# Side-chain edits in a minibinder against a Thiomonas TubC docking domain

The site posed a mixed chemical problem: a binder had to cover exposed leucines, isoleucines and alanines while accommodating the charged side chains among them. The target was a TubC N-terminal docking domain-containing protein from Thiomonas, and the binder was a 72-residue design with three helices. All structures and effects on binding reported here came from computation, not experiment.

Target sequence: MNDDIESVYYRLRRAGLVLRVERGALRVSPRNRVTPELQALIAQNRQALIAYLQSRAADARRLELISAEDLLRQSEQAEAAAIALIERIRAEVRSLPF

Starting binder: MEKSIEELVEELEELGEKIKDKPNAPFRKEGLKHGFLFGERYERGKLSKKEKRRMKNRLKRWISVFEETLKQ

Modelled complex:
């Protein structure tokens, strides 16, 4: 039932909306794609969306501090961990006594 | 036909929404963060041909991970 703010953000992006924070205010475009349903979703989450977008911008600014190679290596490590988890789950399913 | 970095990020984001309720996907948030950072790095900096190819491969790997998670 409860969507975290990341899920709300990605739902808005899938609807074709661009979200930005300008001087502490949330800006959404293009307005012709903002349905009443999406407008309610935005209003209900306005402050959380602002905080989330500011966090994403901070992450993006930190890219100046790391090399492309370091970013690629971090991703490779995270991918390997995710793949290992999937494989472990599959092995456990195959091993079930049923 | 080769997908752009932007198209791969969009595909990953769509898959991420589809797996949000899967019980064994703790990597979902991390995969989405990497997709975001790759997209931002691609727009901000000059990347060598090798770096662009590696970033696309990383995104394709995350997409494959999310697709496998959907099968659970």
């Amino acid at each position: 039932m409860n969507d975290d703010i990341e899920s709300v953000y990605y739902r808005l992006r899938r609807a074709g909306l661009v979200l930005r924070v300008e001087r502490g205010a949330l800006r959404v475009s293009p307005r012709n794609r903002v349905t009443p349903e999406l407008q309610a979703l935005i209003a209900q989450n306005r402050q959380a969306l602002i905080a989330y977008l500011q966090s994403r911008a901070a992450d993006a600014r930190r890219l100046e501090l790391i090399s492309a190679e370091d970013l690629l290596r971090q991703s490779e490590q995270a991918e390997a961990a995710a793949i290992a988890l999937i494989e472990r789950i599959r092995a456990e399913v195959r091993s079930l006594p049923f | 036909m080769e997908k752009s970095i932007e198209e791969l990020v969009e595909e990953l984001e769509e898959l991420g929404e589809k797996i949000k309720d899967k019980p064994n996907a703790p990597f979902r948030k991390e995969g989405l963060k990497h997709g975001f950072l790759f997209g931002e790095r691609y727009e901000r900096g000059k990347l060598s041909k090798k770096e662009k190819r590696r970033m696309k491969n990383r995104l394709k790997r995350w997409i494959s991970v999310f697709e496998e998670t959907l099968k659970q």

Each variant was built from and compared with the parent sequence, the best design up to that point. Edits were carried forward only where stated. Edited positions belong to the binder, and the residues they contacted belong to the target.

## N to L at position 24, R to Q at 28, E to M at 68

Binder N24, in a loop, lay against target I89. R28 in helix 2 grazed D4, E6 and S7, and E68 in helix 3 formed a salt bridge with R90. With these edits, the binder was predicted to bind worse. No reliable complex emerged, so the removal of two charges near oppositely charged partners remained only a possible cause.

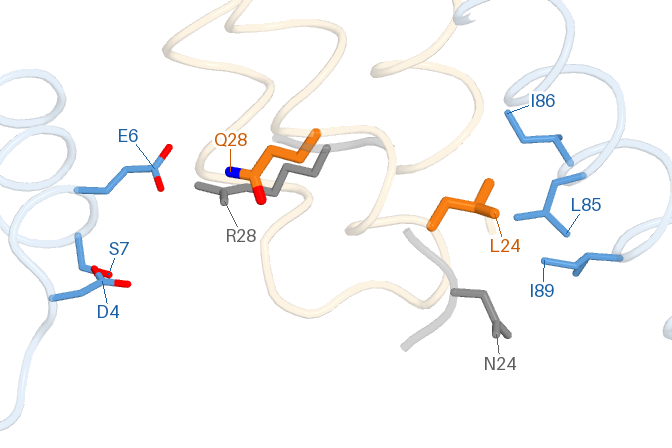
N to L at position 24 and R to Q at 28 near target D4, E6 and I89, with old side chains gray, new ones orange and target residues blue. Only one of the repeated predictions is pictured each time, with dashes for its possible hydrogen bonds; the text goes by what most predictions agree on, which may be fewer bonds.

## N to Q at position 24, E to L at 40, E to I at 68

Binder N24 touched target I89, E40 in helix 2 touched A60, and E68 paired with R90. In this variant, the modelled association was about as strong as in the parent sequence. Q24 only brushed L85 and I89, L40 reached A60 and L63, and I68 rested on I86. New nonpolar contacts may have offset the lost salt bridge.

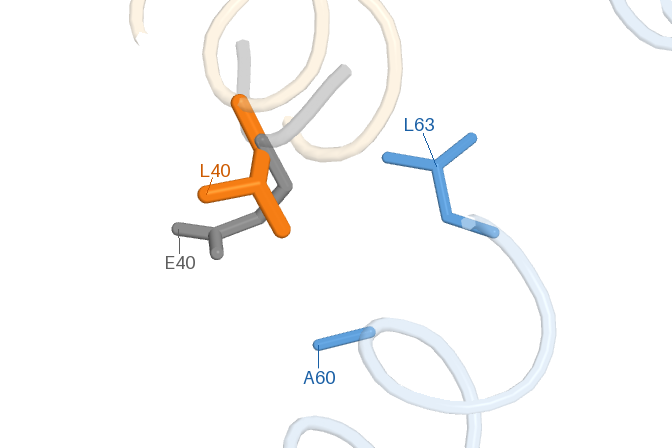
E to L at position 40, with target A60 and L63.

## F to L at position 27, L to F at 37, E to D at 40

In binder helix 2, F27 covered target A82, L85 and I86, L37 met D59, L63 and L71, and E40 met A60. This set of edits greatly underperformed the parent sequence in predicted binding. The complex could not be modelled with confidence. Reshaping two hydrophobic contacts at once may have spoiled the fit, but no edit was isolated.

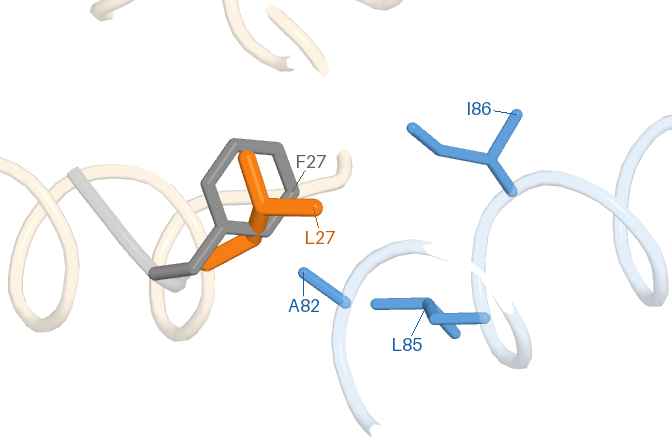
F to L at position 27, with target A82, L85 and I86.

## R to Y at position 61

Binder R61, in helix 3, made only marginal contact with target E79 and I83. For this edit, binding was expected to fall. No dependable placement was found, and the sparse original contacts explained little. A neutral ring may have suited the neighborhood of acidic E79 less well than a flexible cation.

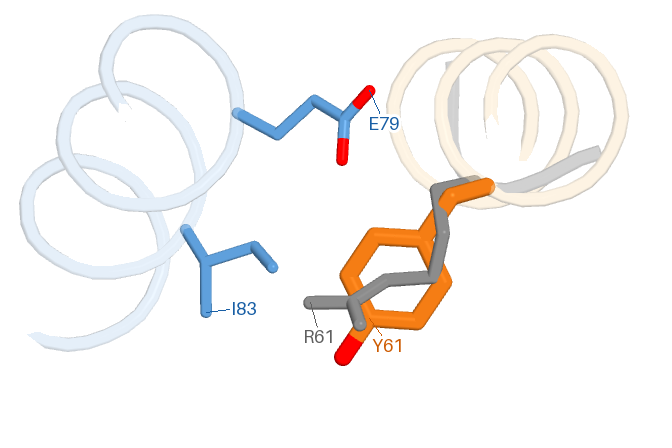
R to Y at position 61, with target E79 and I83.

## E to F at position 40

Binder E40 rested against target A60. Swapped into the parent sequence, phenylalanine impaired predicted binding and left the binder's position uncertain. Leucine had been tolerated here alongside other edits, so the ring's bulk or shape seemed a likelier cause than the loss of charge.

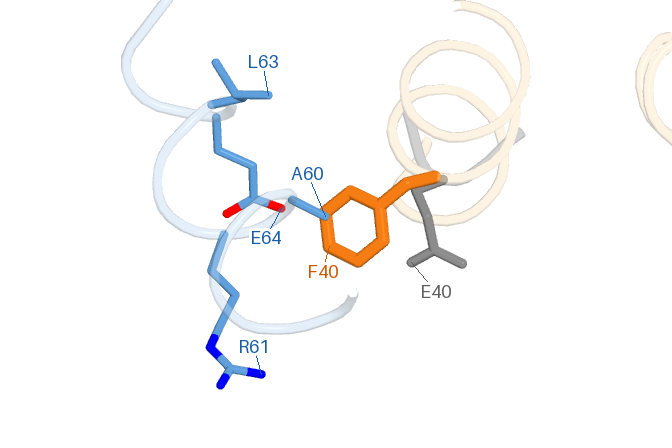
E to F at position 40, with target A60, R61, L63 and E64.

## R to Q at position 58

Binder R58, in helix 3, lay along target L72, E76 and E79 and formed salt bridges with both glutamates. Set against the parent sequence, the variant was superior in computed binding and became the new parent.

Q58 contacted S75 and E76 and hydrogen-bonded to E79, while binder H34 gained a hydrogen bond to target S75. The shorter amide may have let the helices seat better, outweighing two salt bridges whose formation carries a cost in desolvation.

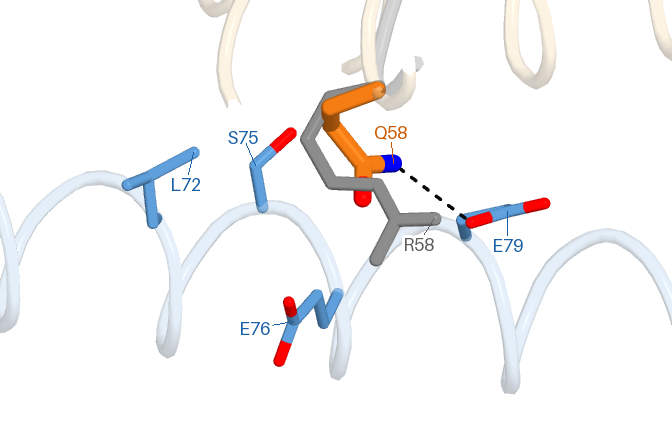
R to Q at position 58, with target L72, S75, E76 and E79.

## H to R at position 34, W to V at 62, T to Y at 69

Binder H34, in helix 2, touched target Q74 and hydrogen-bonded to S75. In helix 3, W62 also bonded to S75 and covered A78 and E79, while T69 skimmed I86. The edited binder ended up far worse in predicted binding, without a trustworthy complex. Removing both hydrogen-bonding rings around S75 was a plausible cause, although the tyrosine may have contributed.

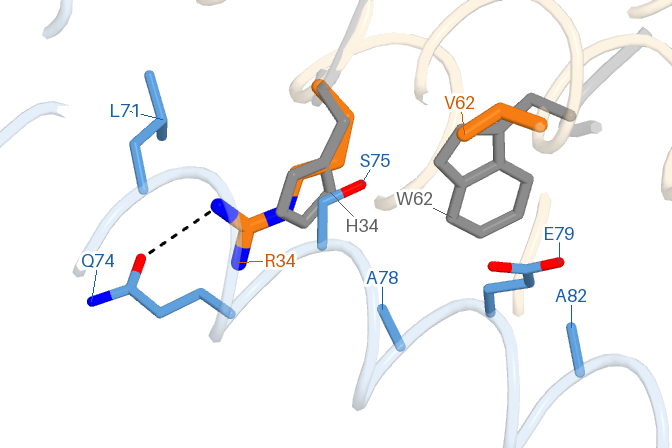
H to R at position 34 and W to V at 62, with target Q74, S75, A78 and E79.

## E to Y at position 13, E to M at 14, V to I at 65

In binder helix 1, E13 touched target Y10 and paired with target R13, and E14 paired with target R14. V65 in helix 3 met I83. The modelled association was much weaker than in the parent sequence.

Y13 kept Y10 and hydrogen-bonded to Y52, M14 had no persistent partner, and I65 stayed on I83. Both salt bridges disappeared, as did the bond from binder H34 to target S75, suggesting that the new contact could not replace the lost polar ones.

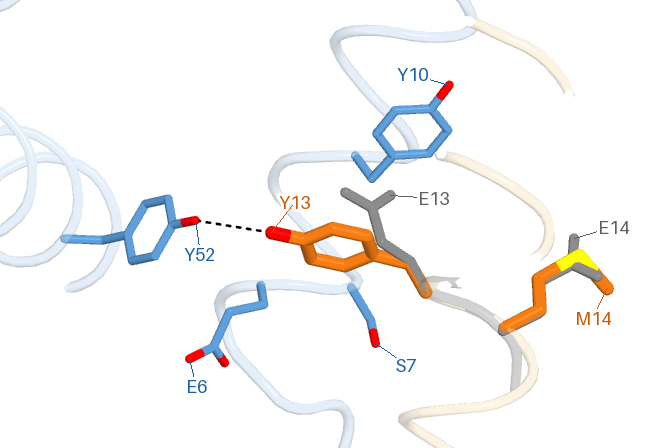
E to Y at position 13 and E to M at 14, with target E6, S7, Y10 and Y52.

## E to F at position 13, R to N at 28, E to Y at 51

Binder E13 and R28 formed salt bridges with target R13 and D4, respectively, and E51 in helix 3 lightly touched A68. These edits ranked far below the parent sequence in predicted binding. No credible arrangement was obtained. Removing two charge pairs with the target's N-terminal region may have been responsible, but the edits were not separated.

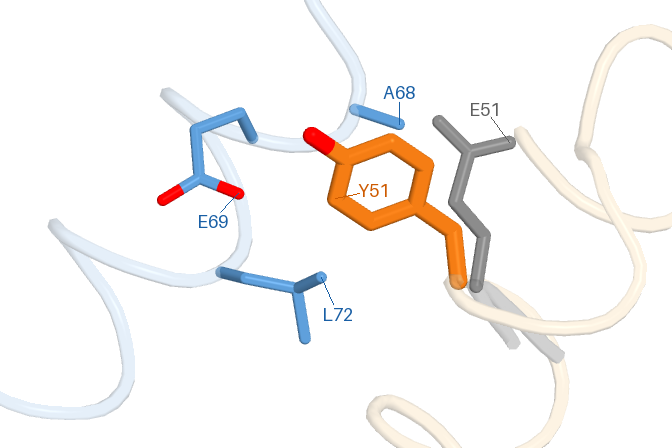
E to Y at position 51, overlaid on the parent complex, with target A68, E69 and L72.

## F to A at position 36, L to V at 37, R to Y at 41

Along binder helix 2, F36 lay on target R56, L37 on D59, L63 and L71, and R41 on L71. For this combination, binding was expected to decline.

A36 scarcely reached R56, and V37 lost D59. Y41 contacted A68 and L71 and hydrogen-bonded to the L63 backbone. The surface given up by the two smaller residues may have outweighed those additions.

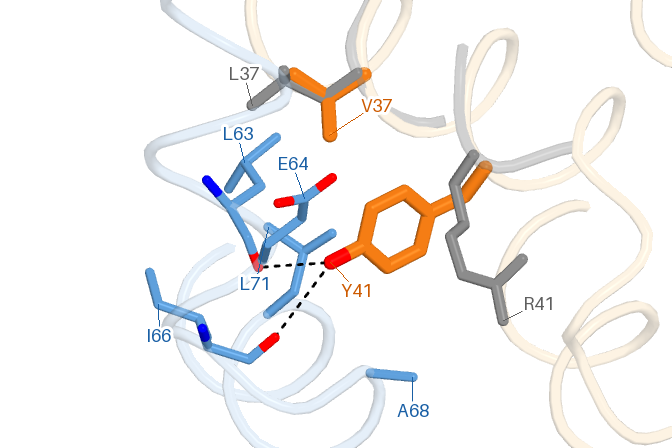
R to Y at position 41 and L to V at 37, with target L63, I66, A68 and L71.

## H to Y at position 34

Binder H34 touched target Q74 and S75, with a hydrogen bond to the serine. Placed in the parent sequence, tyrosine reduced predicted binding.

Y34 spread across L71, Q74, S75 and A78 but made no hydrogen bond. Binder L37 and E40 lost target D59 and A60, and binder E13 lost its salt bridge. With these neighbors, the larger ring may have shifted the binder unfavorably.

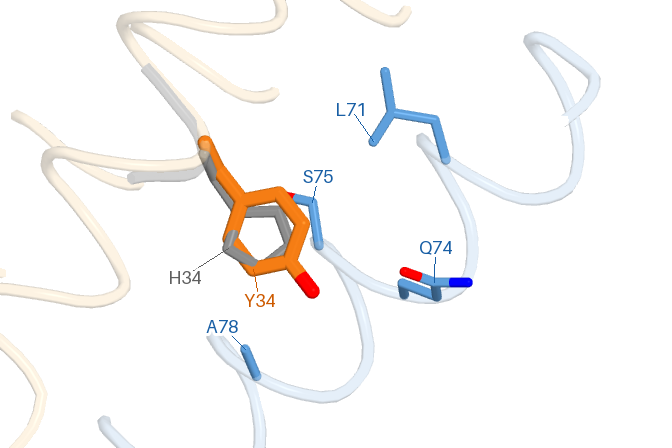
H to Y at position 34, with target L71, Q74, S75 and A78.

## E to Q at position 17, K to Y at 29, F to N at 38

Binder E17, in helix 1, met target S7 and Y10. In helix 2, K29 grazed D4 and E6, and F38 covered L71, L72 and S75. Compared with the parent sequence, this variant was far inferior in computed binding.

Q17 gained hydrogen bonds to S7, but Y29 found no stable contact and N38 hardly reached the phenylalanine's partners. A small polar residue facing two leucines was the likeliest liability.

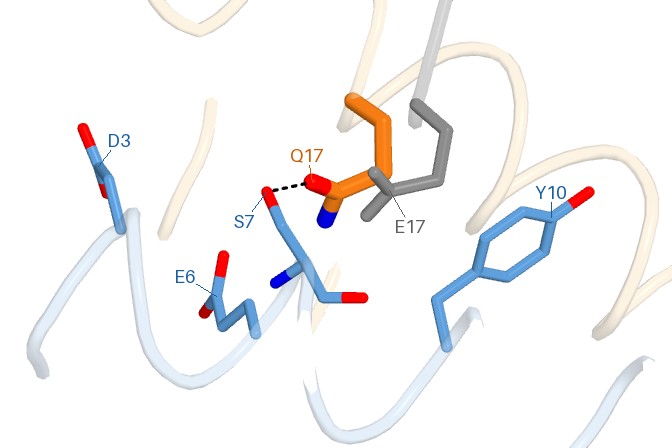
E to Q at position 17, with target D3, E6, S7 and Y10.

## E to M at position 14, F to H at 27, R to Q at 61

In the current parent, binder E14 and R61 formed salt bridges with target R14 and E79, and F27 lay on A82 and I86. The edited binder was predicted to bind much worse.

M14 only brushed R14, H27 retained just A82, and Q61 touched E79 without a charge pair. Electrostatic and hydrophobic losses probably combined.

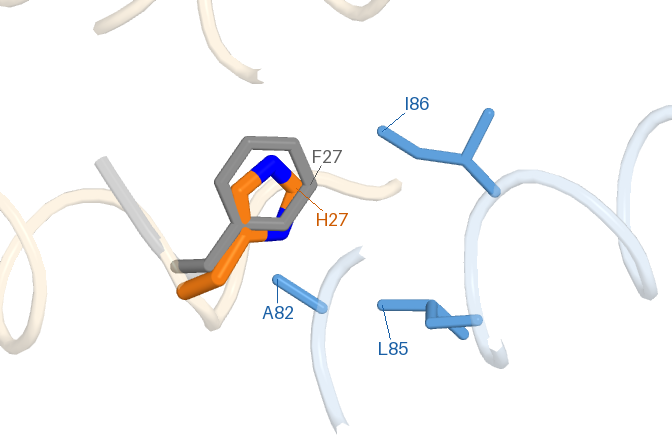
F to H at position 27, with target A82, L85 and I86.

## E to D at position 14, R to K at 61, Q to F at 72

Binder E14 paired with target R14 and R61 with E79, while the terminal Q72 grazed R90. The modelled association was weaker than in the parent sequence.

D14 kept its salt bridge, and F72 reached I89, R90 and V93. K61 touched E79 without bridging to it, and binder H34 lost its bond to target S75. Added contact at the edge apparently did not compensate for these losses.

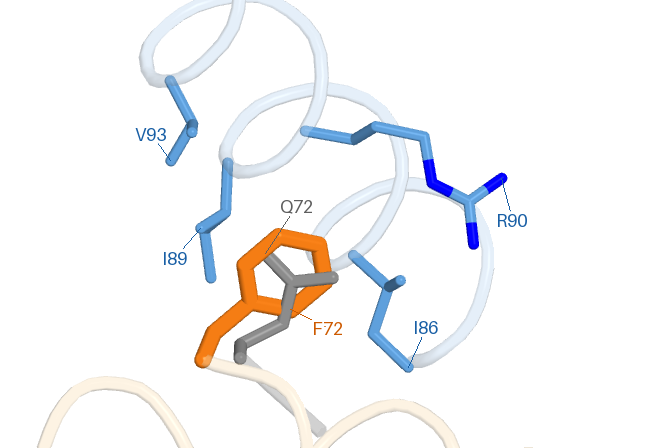
Q to F at position 72, with target I86, I89, R90 and V93.

## F to K at position 38

Binder F38 sat against target L71, L72 and S75. This single edit fell far short of the parent sequence in predicted binding, and no reliable complex was found. Lysine would have placed a charge against two leucines. Together with the asparagine variant, this suggested a need for a large nonpolar side chain.

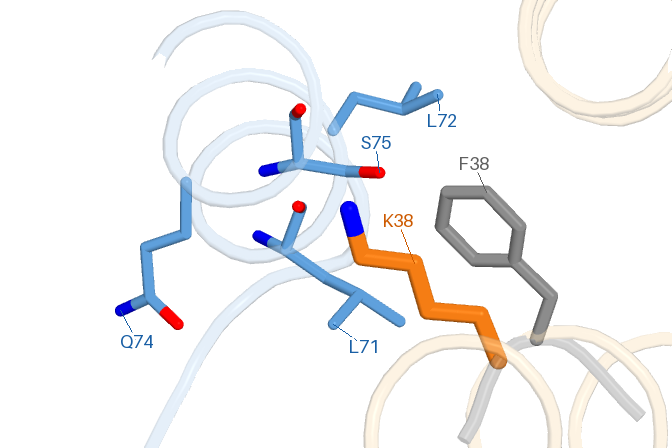
F to K at position 38, overlaid on the parent complex, with target L71, L72, Q74 and S75.

## P to S at position 26, H to Y at 34, R to M at 41

Binder P26, in the loop before helix 2, touched target L85. H34 met Q74 and bonded to S75, and R41 met L71. For these edits, binding was expected to rise sharply, and the variant became the parent sequence.

S26 made little contact with L85. Y34 covered L71, Q74, S75 and A78 and hydrogen-bonded to the Q74 backbone, while M41 lay among L63, S67, A68 and L71. Binder K33 gained a salt bridge with target D59.

Tyrosine alone had lowered predicted binding, so the gain depended on at least one of the other edits. Flexible, uncharged methionine may have fitted the nonpolar patch and let the ring settle, but a contribution from the loop could not be excluded.

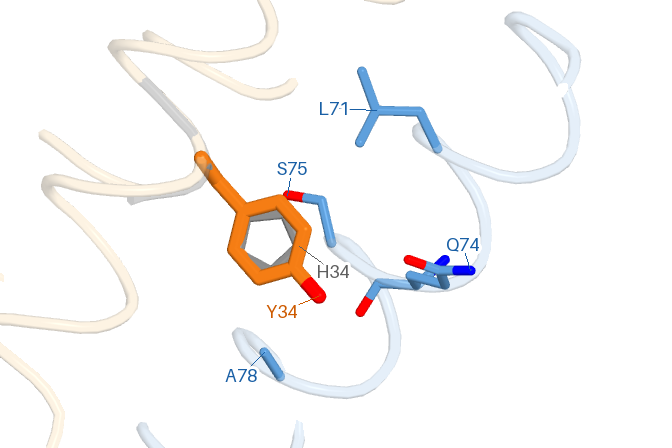
H to Y at position 34, with target L71, Q74, S75 and A78.

## R to N at position 44

Binder R44, in helix 2, hydrogen-bonded to the backbone of target A60 and lay along L63 and E64. Introduced into the parent sequence, asparagine left predicted binding about unchanged.

N44 made no lasting contact, while binder E10 gained a salt bridge with target R14. Either the arginine contributed little or the distant pair compensated.

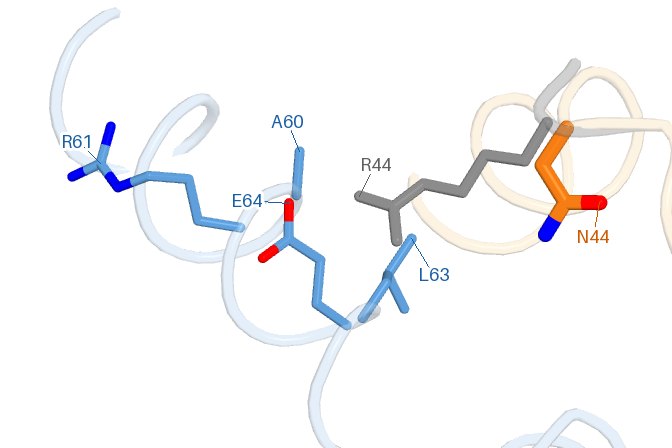
R to N at position 44, with target A60, R61, L63 and E64.

## F to Y at position 27, R to S at 28, R to A at 54

Binder F27 covered target A82, L85 and I86, and R28 paired with D4. R54, in helix 3, bridged to E69 and E76 and touched L72. Against the parent sequence, computed binding was greatly inferior, and the complex was poorly defined. The edits removed the charges behind three salt bridges and added a hydroxyl at a hydrophobic patch, any of which could have mattered.

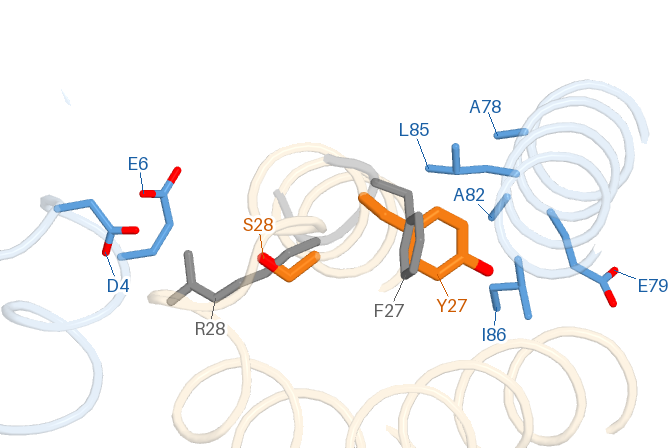
F to Y at position 27 and R to S at 28, overlaid on the parent complex, with target D4, E6, A82, L85 and I86.

## M to I at position 41

Binder M41 contacted target L63, S67, A68 and L71. With isoleucine, the binder was predicted to bind far worse.

I41 retained only L63 and A68, and several distant contacts with the target's N-terminal region disappeared. Hydrophobicity alone was evidently insufficient: the shorter, branched side chain probably lacked methionine's reach.

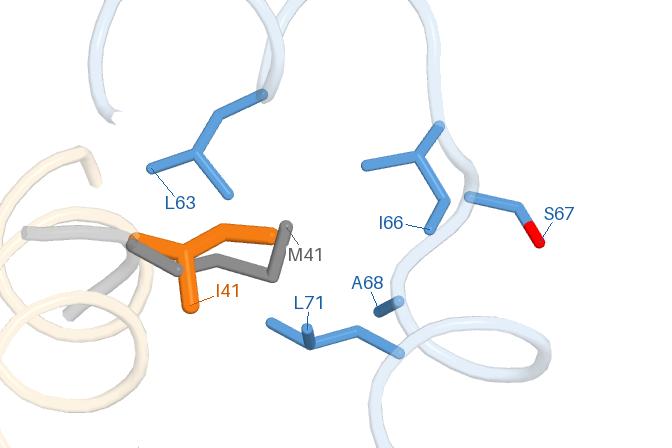
M to I at position 41, with target L63, I66, S67, A68 and L71.

## The resulting design

The best design carried P to S at position 26, H to Y at 34, R to M at 41 and R to Q at 58. Its interface was modelled with confidence, and its predicted binding far exceeded that of the starting binder.

Final binder: MEKSIEELVEELEELGEKIKDKPNASFRKEGLKYGFLFGEMYERGKLSKKEKRRMKNQLKRWISVFEETLKQ

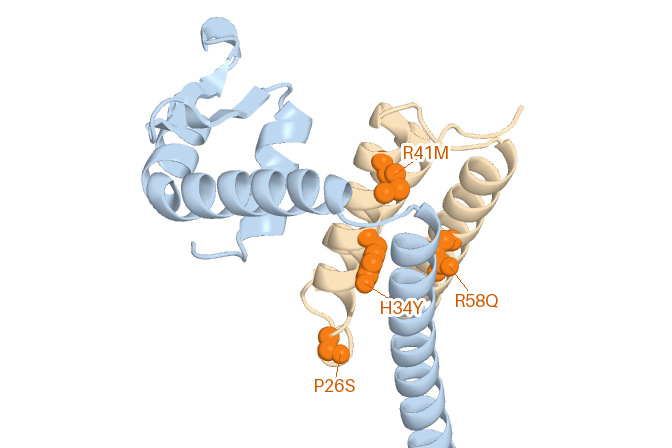
The whole final complex, with the target pale blue, the binder pale orange and the side chains that differ from the start as orange spheres.

## What the predictions favored at this site

The predictions favored a nonpolar face on binder helix 2, with L37, F38 and M41 covering target L63, A68, L71 and L72. Single edits supported a large hydrophobic residue at position 38 and a long, flexible one at 41. F27 on target A82, L85 and I86 also appeared important, although it was edited only in combinations.

Around target S75 and E79, the favored binder residues combined close contact with hydrogen bonding: Q58, W62 and Y34, the last only in the company of S26 and M41. Complementary charges surrounded this core, with binder R28, R54 and R61 facing target D4, E69 and E76, and E79, respectively. Variants that removed the acids from binder positions 13 or 14 fared poorly in prediction, always alongside other edits, whereas R44 was replaceable.

The predictions argued against lysine at position 38, isoleucine at 41, phenylalanine at 40 and tyrosine at 61. They also cautioned against choosing a residue merely for an extra contact or salt bridge, since its value depended on how the neighboring side chains fitted.